The target was a DUF3253 domain-containing protein from Nitrospira.

Target sequence: MVFPAIIVRVHHALEQLGTDCSMEELVTLCPELTWNQVFLAIDYLSRNGQIHVTLDGDRTYRVQAHHADTFSASSAVPAPL

Starting antibody Fv, each chain numbered sequentially: VH: QVQLQESGPGLVKPSETLSLTCTVSGFSGGMHSDHWVRQAPGKGLEWLGVIFPSGIAFYNTPFTSRLTISVDTSKNQFSLKLSSVTAADTAVYYCARAEDDIFQHWGQGTLVTVSS VL: EIVLTQSPDFQSVTPKEKVTITCRASQSVGSYLHWYQQKPDQSPKLLIKHATTLESGIPSRFSGSGSGTDFTLTINSLEAEDAATYYCQQSEKFPLTFGQGTKLEIK

Predicted structure:
């Protein structure tokens, strides 16, 4: 799976979930992906404002998709290959 | 053509903080993550943690309370701080870049000795 | 955590012989198992990625096989410059882990 498709896959998993989750939980939602593929997708989505990432006081990241109408018109997430 | 170079003090006193910087030159063709790996004298490789360009970092479990990895994208650098060091932290420290999930690029390594 | 156990820990070998090194994972890593060579006083060098794919610039006498939990690195017709320590590494699950290493020496 190439990175544009991995980004779409991870973003879709967060949108389907509808709530926040830990990075570990997200890896379990994408069993066909390695932890590194999931984390690289989250890094991309975070830098492009497509997800919300919060850091708990114990170095735990929680991730959640942004509301679609906040970013959908301006998002340039690549189409699936 | 990606090149990594570790820098920092080679001698650190017990209980102090070990601080290293990795300078990256060259261009990665895709998405990447940057890692620290160490090797105690005569021992195997031990993965310490990872940082991504966004500043998101993850640490191997034994190090979560002592290790901080940070990135300065304006300088093409990432760094390691390991607090409260002991003789057990004496090792060669490597920085490495993973493109996809594989360590293709390694620094030369720098020996850090923890001694009074 | 996935533990990688290499065998043997050490092997003294004659040039031109075939050498096999094994890596066993405590749980499946699929094909996300990689091999590195480390010569004395040098950084590790990637040899084989994703269990079987030879990295560009690595001699064809090196090959890898296996999937899931059982993996093998093979050196067909060992050369003197192959004296080194070899590590397997998995990238399937956090945290990343390495095998304990296999040291090859020339007789």
């Amino acid at each position: 799976m190439v990175f544009p498709a991995i980004i779409v896959r991870v973003h879709h998993a967060l949108e389907q979930l509808g709530t926040d989750c830990s990075m570990e939980e997200l890896v379990t939602l994408c069993p066909e992906l390695t932890w590194n593929q999931v984390f690289l997708a989250i890094d991309y989505l975070s830098r492009n404002g497509q997800i919300h990432v919060t850091l708990d006081g114990d170095r735990t990241y929680r991730v959640q998709a942004h509301h679609a109408d906040t970013f959908s018109a301006s998002s340039a997430v690549p189409a699936p290959l | 053509q990606v090149q990594l170079q570790e820098s920092g003090p080679g001698l650190v006193k017990p209980s102090e903080t070990l601080s290293l910087t990795c300078t990256v030159s060259g261009f990665s063709g895709g998405m990447h993550s940057d890692h620290w790996v160490r090797q105690a004298p005569g021992k195997g490789l031990e993965w310490l943690g990872v940082i991504f360009p966004s500043g998101i970092a993850f640490y191997n479990t034994p190090f979560t309370s002592r290790l901080t990895i940070s990135v300065d994208t304006s300088k093409n650098q990432f760094s390691l701080k390991l607090s409260s060091v002991t003789a057990a932290d004496t090792a060669v420290y490597y920085c490495a870049r993973a493109e996809d999930d594989i360590f293709q690029h390694w620094g030369q390594g720098t020996l850090v000795t923890v001694s009074s | 955590e996935i533990v990688l156990t290499q065998s043997p820990d050490f092997q003294s070998v004659t040039p031109k012989e075939k050498v096999t090194i094994t890596c066993r994972a405590s749980q499946s890593v699929g094909s996300y198992l990689h091999w590195y060579q480390q010569k004395p006083d040098q950084s590790p060098k990637l040899l084989i990625k994703h269990a079987t794919t030879l990295e560009s610039g690595i001699p064809s006498r090196f090959s890898g096989s296996g999937s899931g939990t059982d993996f093998t690195l093979t050196i067909n017709s060992l050369e003197a410059e192959d004296a080194a320590t070899y590590y397997c590494q998995q990238s399937e699950k956090f945290p990343l882990t390495f095998g304990q290493g296999t040291k090859l020496e020339i007789k």

All structures and outcomes here came from a predictive model, and none was measured at the bench.

The first design paired heavy F52H with light F94W. Heavy F52, in CDR-H2, had rested on a target helix at F39, L40 and D43, while light F94, in CDR-L3, lay against target W35. The pair underperformed the starting antibody in silico and was dropped. The histidine kept target F39 and D43 but lost L40, and the tryptophan reached both W35 and F39. Nearby, heavy F58 lost its packing on target M23, F39 and Y61, with heavy I56 taking up the first two. A smaller, more polar ring may have covered the hydrophobic helix face poorly, or the bulky indole may have crowded its neighbours.

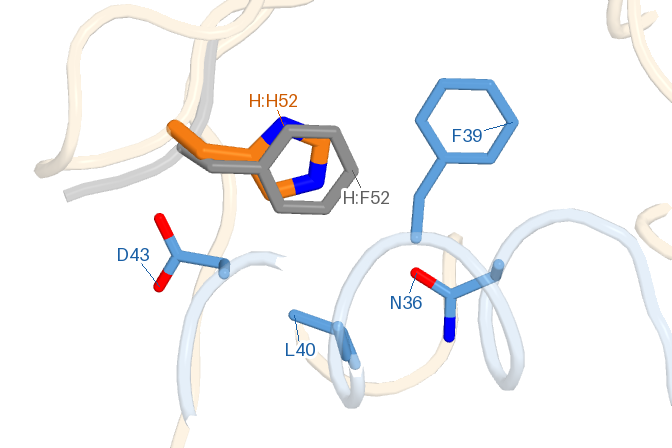
Heavy F52H, with the old side chain in gray, the new one in orange, and target N36, F39, L40 and D43 in blue. Dashes in these pictures mark polar contacts in a single prediction; the discussion ignores those that don't recur across predictions.

Light E92R reversed the charge of a CDR-L3 residue that had only grazed target T34 and W35. By the model, binding was about as likely as before, and the start remained the incumbent. The arginine formed hydrogen bonds to the backbone of target P31 and L33. A guanidinium group suits exposed loop carbonyls, but such bonds compete with water, which may be why they brought no clear gain in this design.

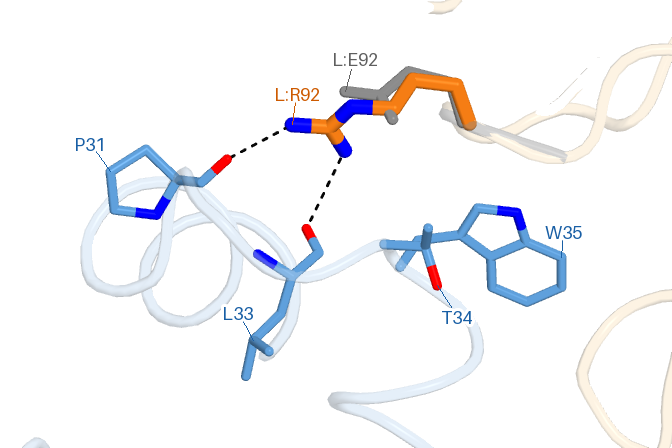
Light E92R beside target P31, L33, T34 and W35.

The next design combined heavy S33V in CDR-H1 with light Y32F in CDR-L1, each removing a hydroxyl. The serine had made marginal contact with target N36, and the tyrosine had leaned on target T34. The model judged this design less likely to bind than the incumbent, so neither edit was kept. The valine only brushed target L40, the phenylalanine still lay on T34, and light K93 and F94 even gained packing on target W35 and F39, respectively. These contacts did not explain the decline, though either hydroxyl might have suited the polar surroundings.

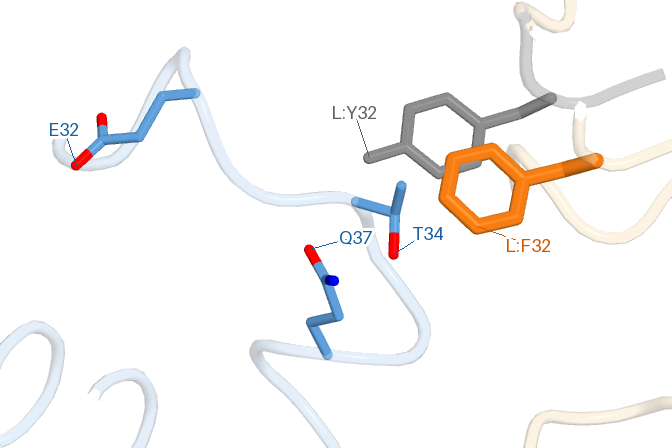
Light Y32F with target E32, T34 and Q37.

Heavy D101N was tried together with light K93H. The aspartate, in CDR-H3, had sat against target N36, and the lysine had scarcely reached target W35. This design fell far below the incumbent in silico and was discarded. Its contacts nevertheless looked richer: the asparagine and neighbouring heavy D100 each gained a hydrogen bond to target N36, and the histidine settled on W35. Losing the negative charge at heavy 101 was a possible cause, but the contacts did not show one, and the two edits could not be separated.

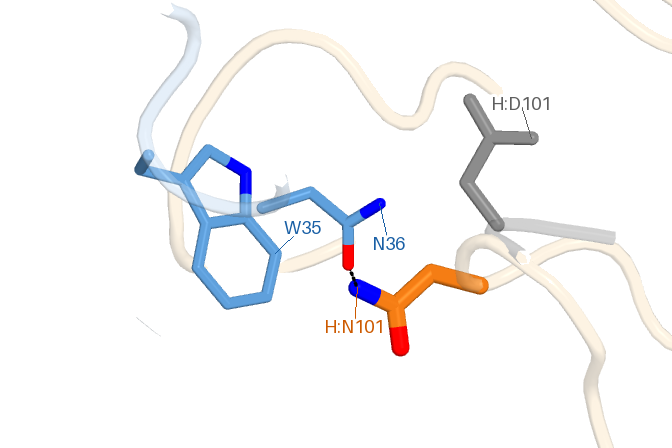
Heavy D101N near target W35 and N36, with the old binder laid onto the new pose.

Heavy D101N then came with a different partner, heavy I56H. The isoleucine, in CDR-H2, had nestled against the target strand residues V53 and Y61, and the aspartate against N36. By the model, the result was far less likely to bind, and the incumbent stood. No reliable binding geometry emerged, so there were no new contacts to read. Histidine could have been a poor match for the nonpolar strand surface. A second large drop involving D101N also cast suspicion on that edit, without isolating it.

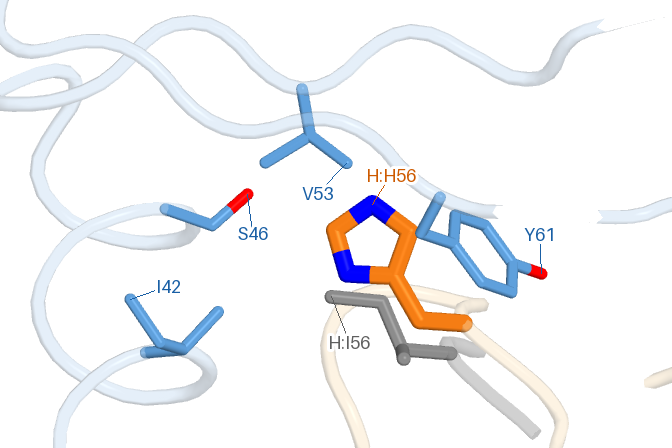
Heavy I56H with target I42, S46, V53 and Y61.

Light E92K put another positive side chain in place of the glutamate that skirted target T34 and W35. The prediction hardly moved, and the edit was left behind. A hydrogen bond appeared between the backbones of light K92 and target W35. Because that bond did not use the lysine's amine, it suggested a small adjustment of the loop more than any need for the charge.

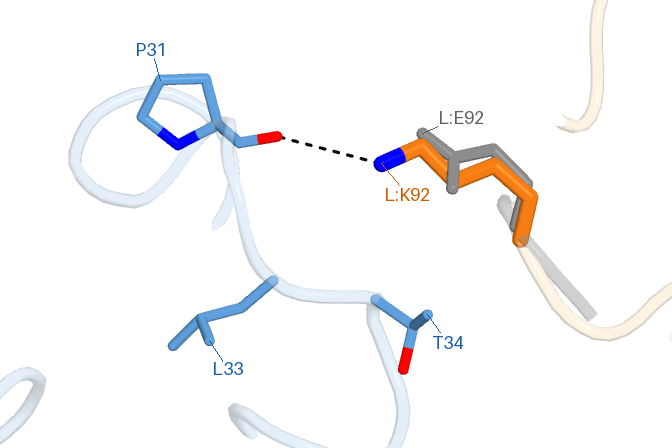
Light E92K alongside target P31, L33 and T34.

Heavy F52D, made alone, replaced the ring that had covered target F39, L40 and D43 with a short acid. It underperformed the incumbent by a wide margin in silico and was rejected. The model could not place this antibody on the target with confidence. The likely reasons were that aspartate gave up the hydrophobic contact with target F39 and L40 and brought a negative charge close to D43.

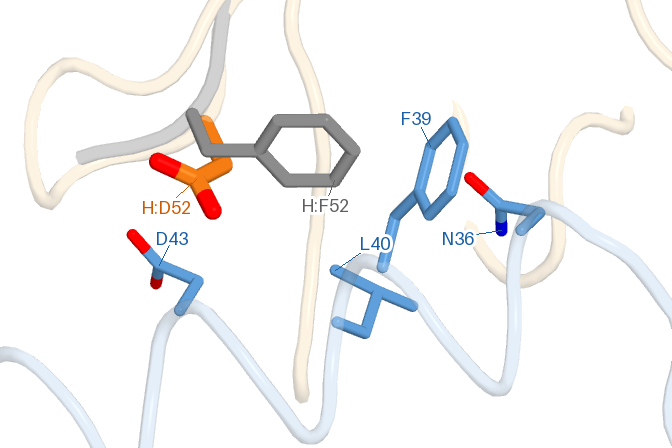
Heavy F52D laid onto the earlier design's pose, with target N36, F39, L40 and D43.

Another design joined heavy F52E to heavy F58V. Both phenylalanines had touched target F39, the first also meeting L40 and D43, the second M23 and Y61. Binding became much less likely by the model, and the start was still the incumbent. Again the pose was too uncertain to interpret. Glutamate presumably met the same difficulties as aspartate, and valine may have been too short to replace the other ring, although its share of the loss was unknown.

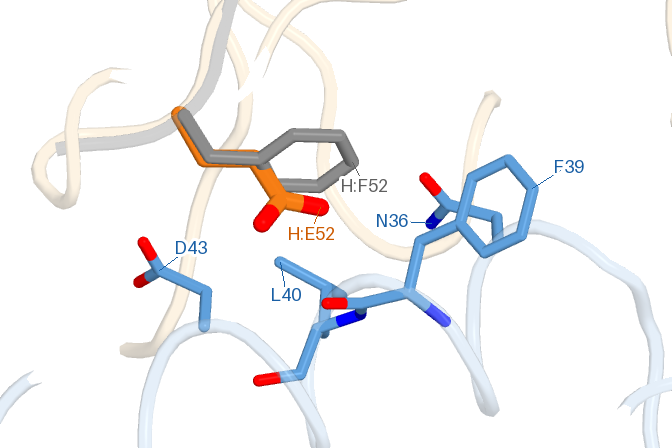
Heavy F52E superposed on the earlier design's pose, beside target N36, F39, L40 and D43.

Heavy A98M lengthened a CDR-H3 residue that had made no consistent contact with the target. This design outperformed the start in silico and became the incumbent. The methionine reached target N36, and the polar contacts around it changed too. Heavy S33 gained a hydrogen bond to target N36, while heavy D101 traded its packing on N36 for hydrogen bonds to T34 and Q37. The longer, flexible side chain probably filled a gap near the start of the target helix and helped its neighbours line up with their partners.

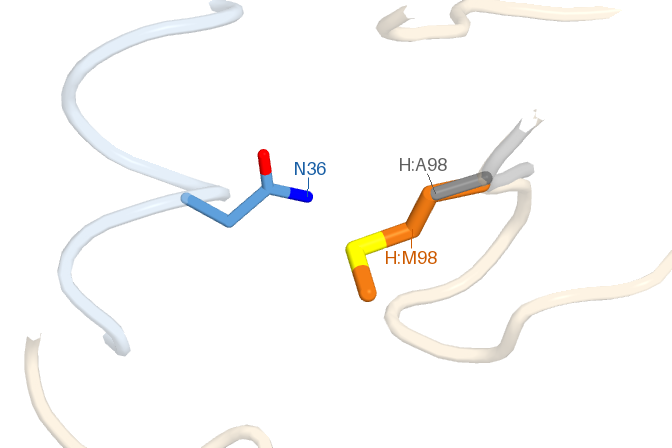
Heavy A98M next to target N36.

On that background, heavy M31I altered a CDR-H1 residue that had spanned target F3, L40 and Y44. The model rated it level with the incumbent, and the methionine stayed. Isoleucine held on to target F3 and L40 but no longer reached Y44. A shorter, branched hydrophobe apparently covered enough of this patch, making the tyrosine contact look dispensable.

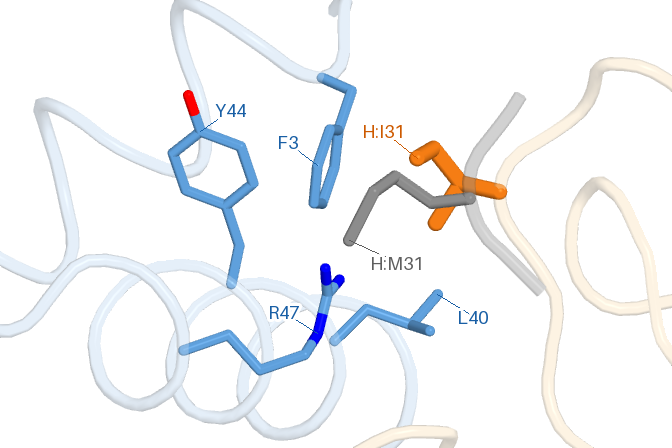
Heavy M31I among target F3, L40, Y44 and R47.

Heavy S54N changed a CDR-H2 serine that had hydrogen-bonded to target D43, through both backbone and side chain, and had rested on R47. In silico it made no appreciable difference and was not carried forward. The asparagine kept the backbone bond and lay against target D43 and R47, but the side-chain bond disappeared. So did the contact of heavy M31 with target Y44 and the backbone bond between heavy A57 and target Y61. Either small polar residue seemed acceptable, perhaps because the backbone did much of the work.

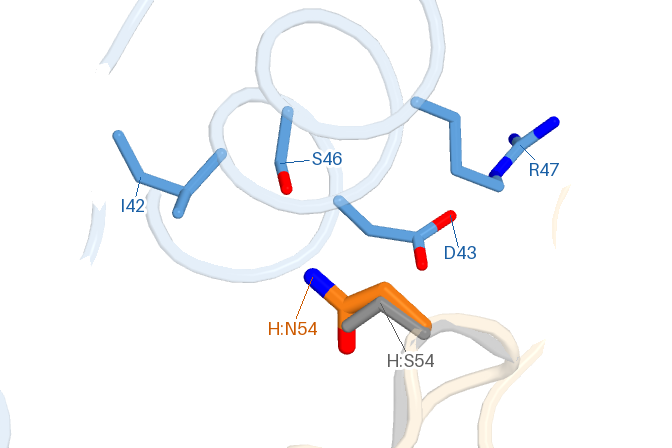
Heavy S54N with target I42, D43, S46 and R47.

Heavy G55Y and heavy I56L were made together in the same loop. In the incumbent, the glycine had just skimmed target Y61 and the isoleucine had pressed against it. The design was about as likely to bind, by the model, and neither edit was adopted. Leucine preserved the contact with target Y61, while the tyrosine made only glancing contact with Y61, P78 and L81. Heavy S54 gained packing on target D43 and light E92 a backbone bond to W35, but heavy D101 lost its bond to Q37. One aliphatic residue probably stood in for the other, with the added ring burying little.

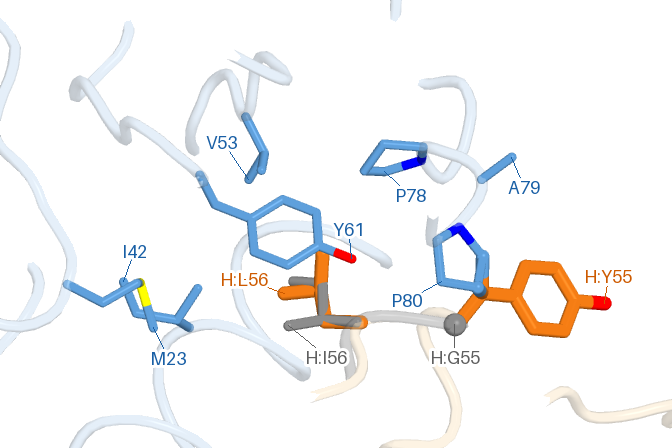
Heavy G55Y and I56L with target residues including M23, I42, V53, Y61 and P78.

Light E92R was tried again, now with heavy M98 present. As before, the glutamate had been only loosely in touch with target T34 and W35. This time the model found the design more likely to bind, and it took over as the incumbent. The arginine again bonded to the backbone of target P31 and L33, while heavy D101 let go of target Q37. Since the same arginine bonds had earlier brought no gain, they alone did not explain the difference. Possibly they counted for more once heavy M98 supported the adjoining stretch of the target.

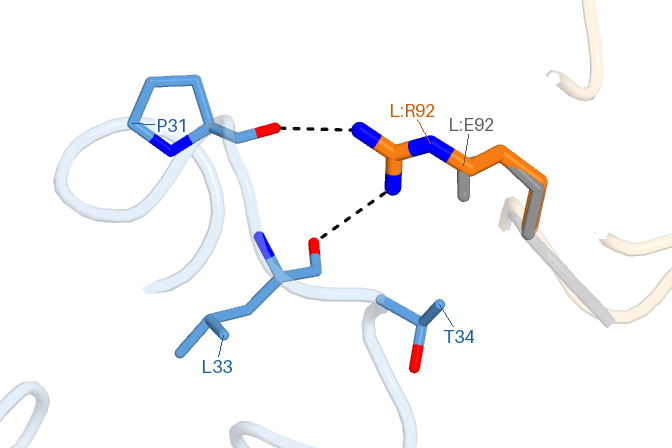
Light E92R in the heavy M98 background, beside target P31, L33 and T34.

Heavy P53E and heavy F58R together introduced opposite charges into CDR-H2. The proline had lain against target D43 and R47, and the phenylalanine against M23, F39 and Y61. The pair outperformed the incumbent in silico, and both edits were carried forward. Heavy E53 formed a salt bridge with target R47 and a backbone hydrogen bond to D43. Heavy R58 gave up target M23 and Y61 but kept F39 and formed a salt bridge with E24. Heavy I56 also reached target F39, and heavy D101 regained Q37. Matching charges at the rim of the hydrophobic patch was the likely benefit, although neither edit could be credited separately.

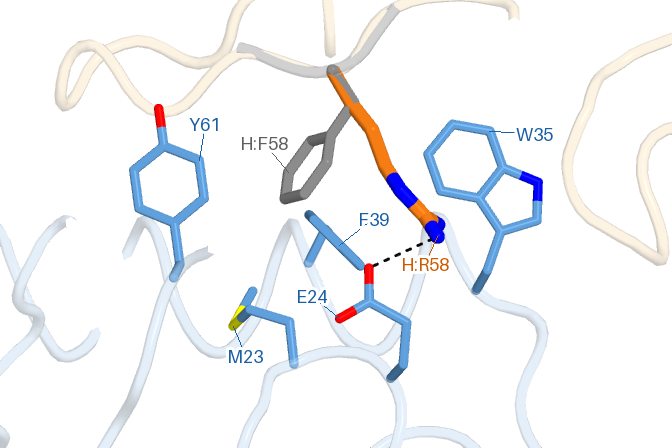
Heavy F58R with target M23, E24, W35, F39 and Y61.

Light Y32S removed the ring that had leaned on target T34. The computed outcome was essentially a tie, so the incumbent kept its tyrosine. Serine hardly reached target T34, and light R92 added a backbone bond to target W35. Meanwhile, heavy I56 lost its contact with target F39 and heavy D101 its bond to Q37. The ring seemed to contribute little in this background, or small shifts nearby made up for it.

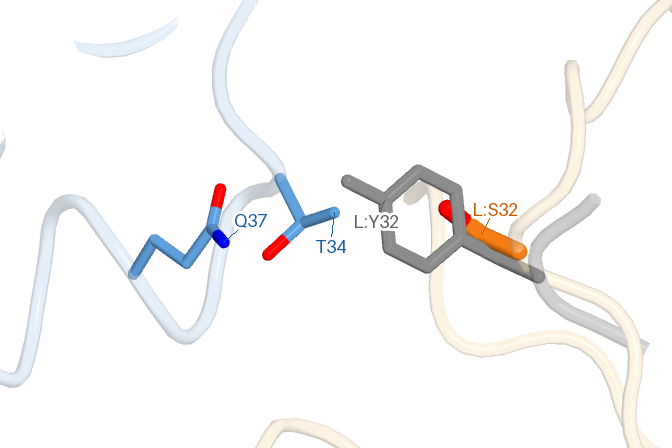
Light Y32S near target T34 and Q37.

Heavy G55K placed a long, charged side chain on the glycine at the edge of target Y61. By the model, it was neither more nor less likely to bind, and the incumbent was unchanged. The lysine made the same faint contact with target Y61. Like the tyrosine tried there earlier, it probably pointed mostly into solvent.

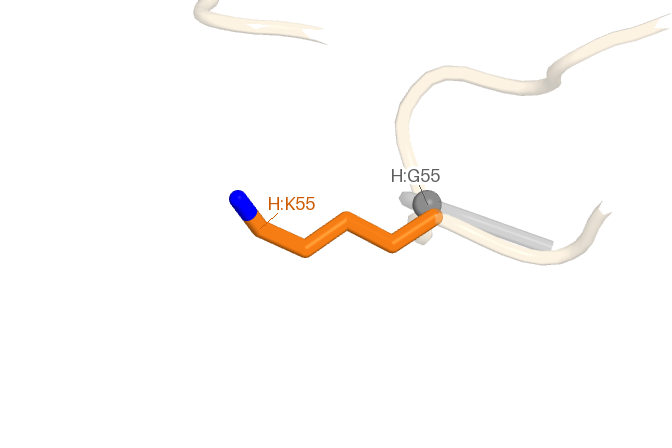
Heavy G55K, with no target residue close enough to be drawn.

The best design overall carried heavy P53E, F58R and A98M together with light E92R. It far outperformed the start in silico, and its interface was predicted with confidence.

Final antibody Fv: VH: QVQLQESGPGLVKPSETLSLTCTVSGFSGGMHSDHWVRQAPGKGLEWLGVIFESGIARYNTPFTSRLTISVDTSKNQFSLKLSSVTAADTAVYYCARMEDDIFQHWGQGTLVTVSS VL: EIVLTQSPDFQSVTPKEKVTITCRASQSVGSYLHWYQQKPDQSPKLLIKHATTLESGIPSRFSGSGSGTDFTLTINSLEAEDAATYYCQQSRKFPLTFGQGTKLEIK

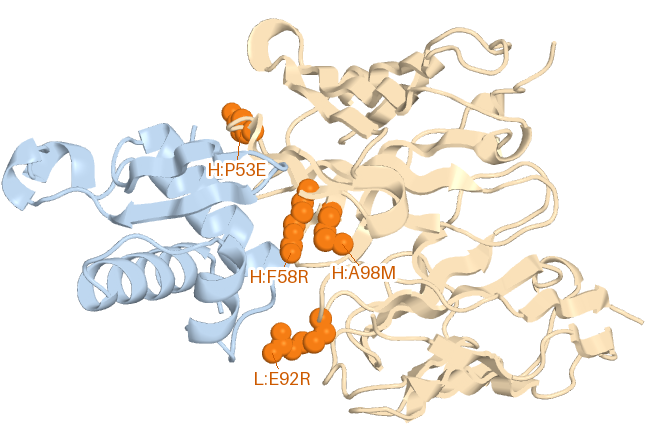
The whole final complex, with the target in pale blue, the binder in pale orange and the side chains that differ from the start as orange spheres.

Taken together, the predictions favored a binder that covered target W35, F39 and L40 with hydrophobic side chains. Heavy F52 lay on target F39 and L40, and heavy W47 and V50 joined light F94 and L96 around W35. Heavy 31 accepted methionine or isoleucine against target F3 and L40, and heavy 56 accepted isoleucine or leucine against Y61. At the rim, the model preferred the combination of an acid at heavy 53, facing target R47, and an arginine at heavy 58, facing E24, with a small polar residue at heavy 54 beside D43.

Along target P31 to Q37, the favored arrangement was methionine at heavy 98, hydrogen bonds from heavy S33 and D101, and, with that methionine present, arginine at light 92 reaching the target backbone. Heavy 55 and light 32 tolerated quite different side chains without gain. The clearest thing to avoid was an acid at heavy 52. Less certainly, because they were only tested in pairs, the predictions also argued against histidine at heavy 52 or 56, tryptophan at light 94, neutralizing heavy D101, and stripping the hydroxyls from heavy S33 and light Y32 together.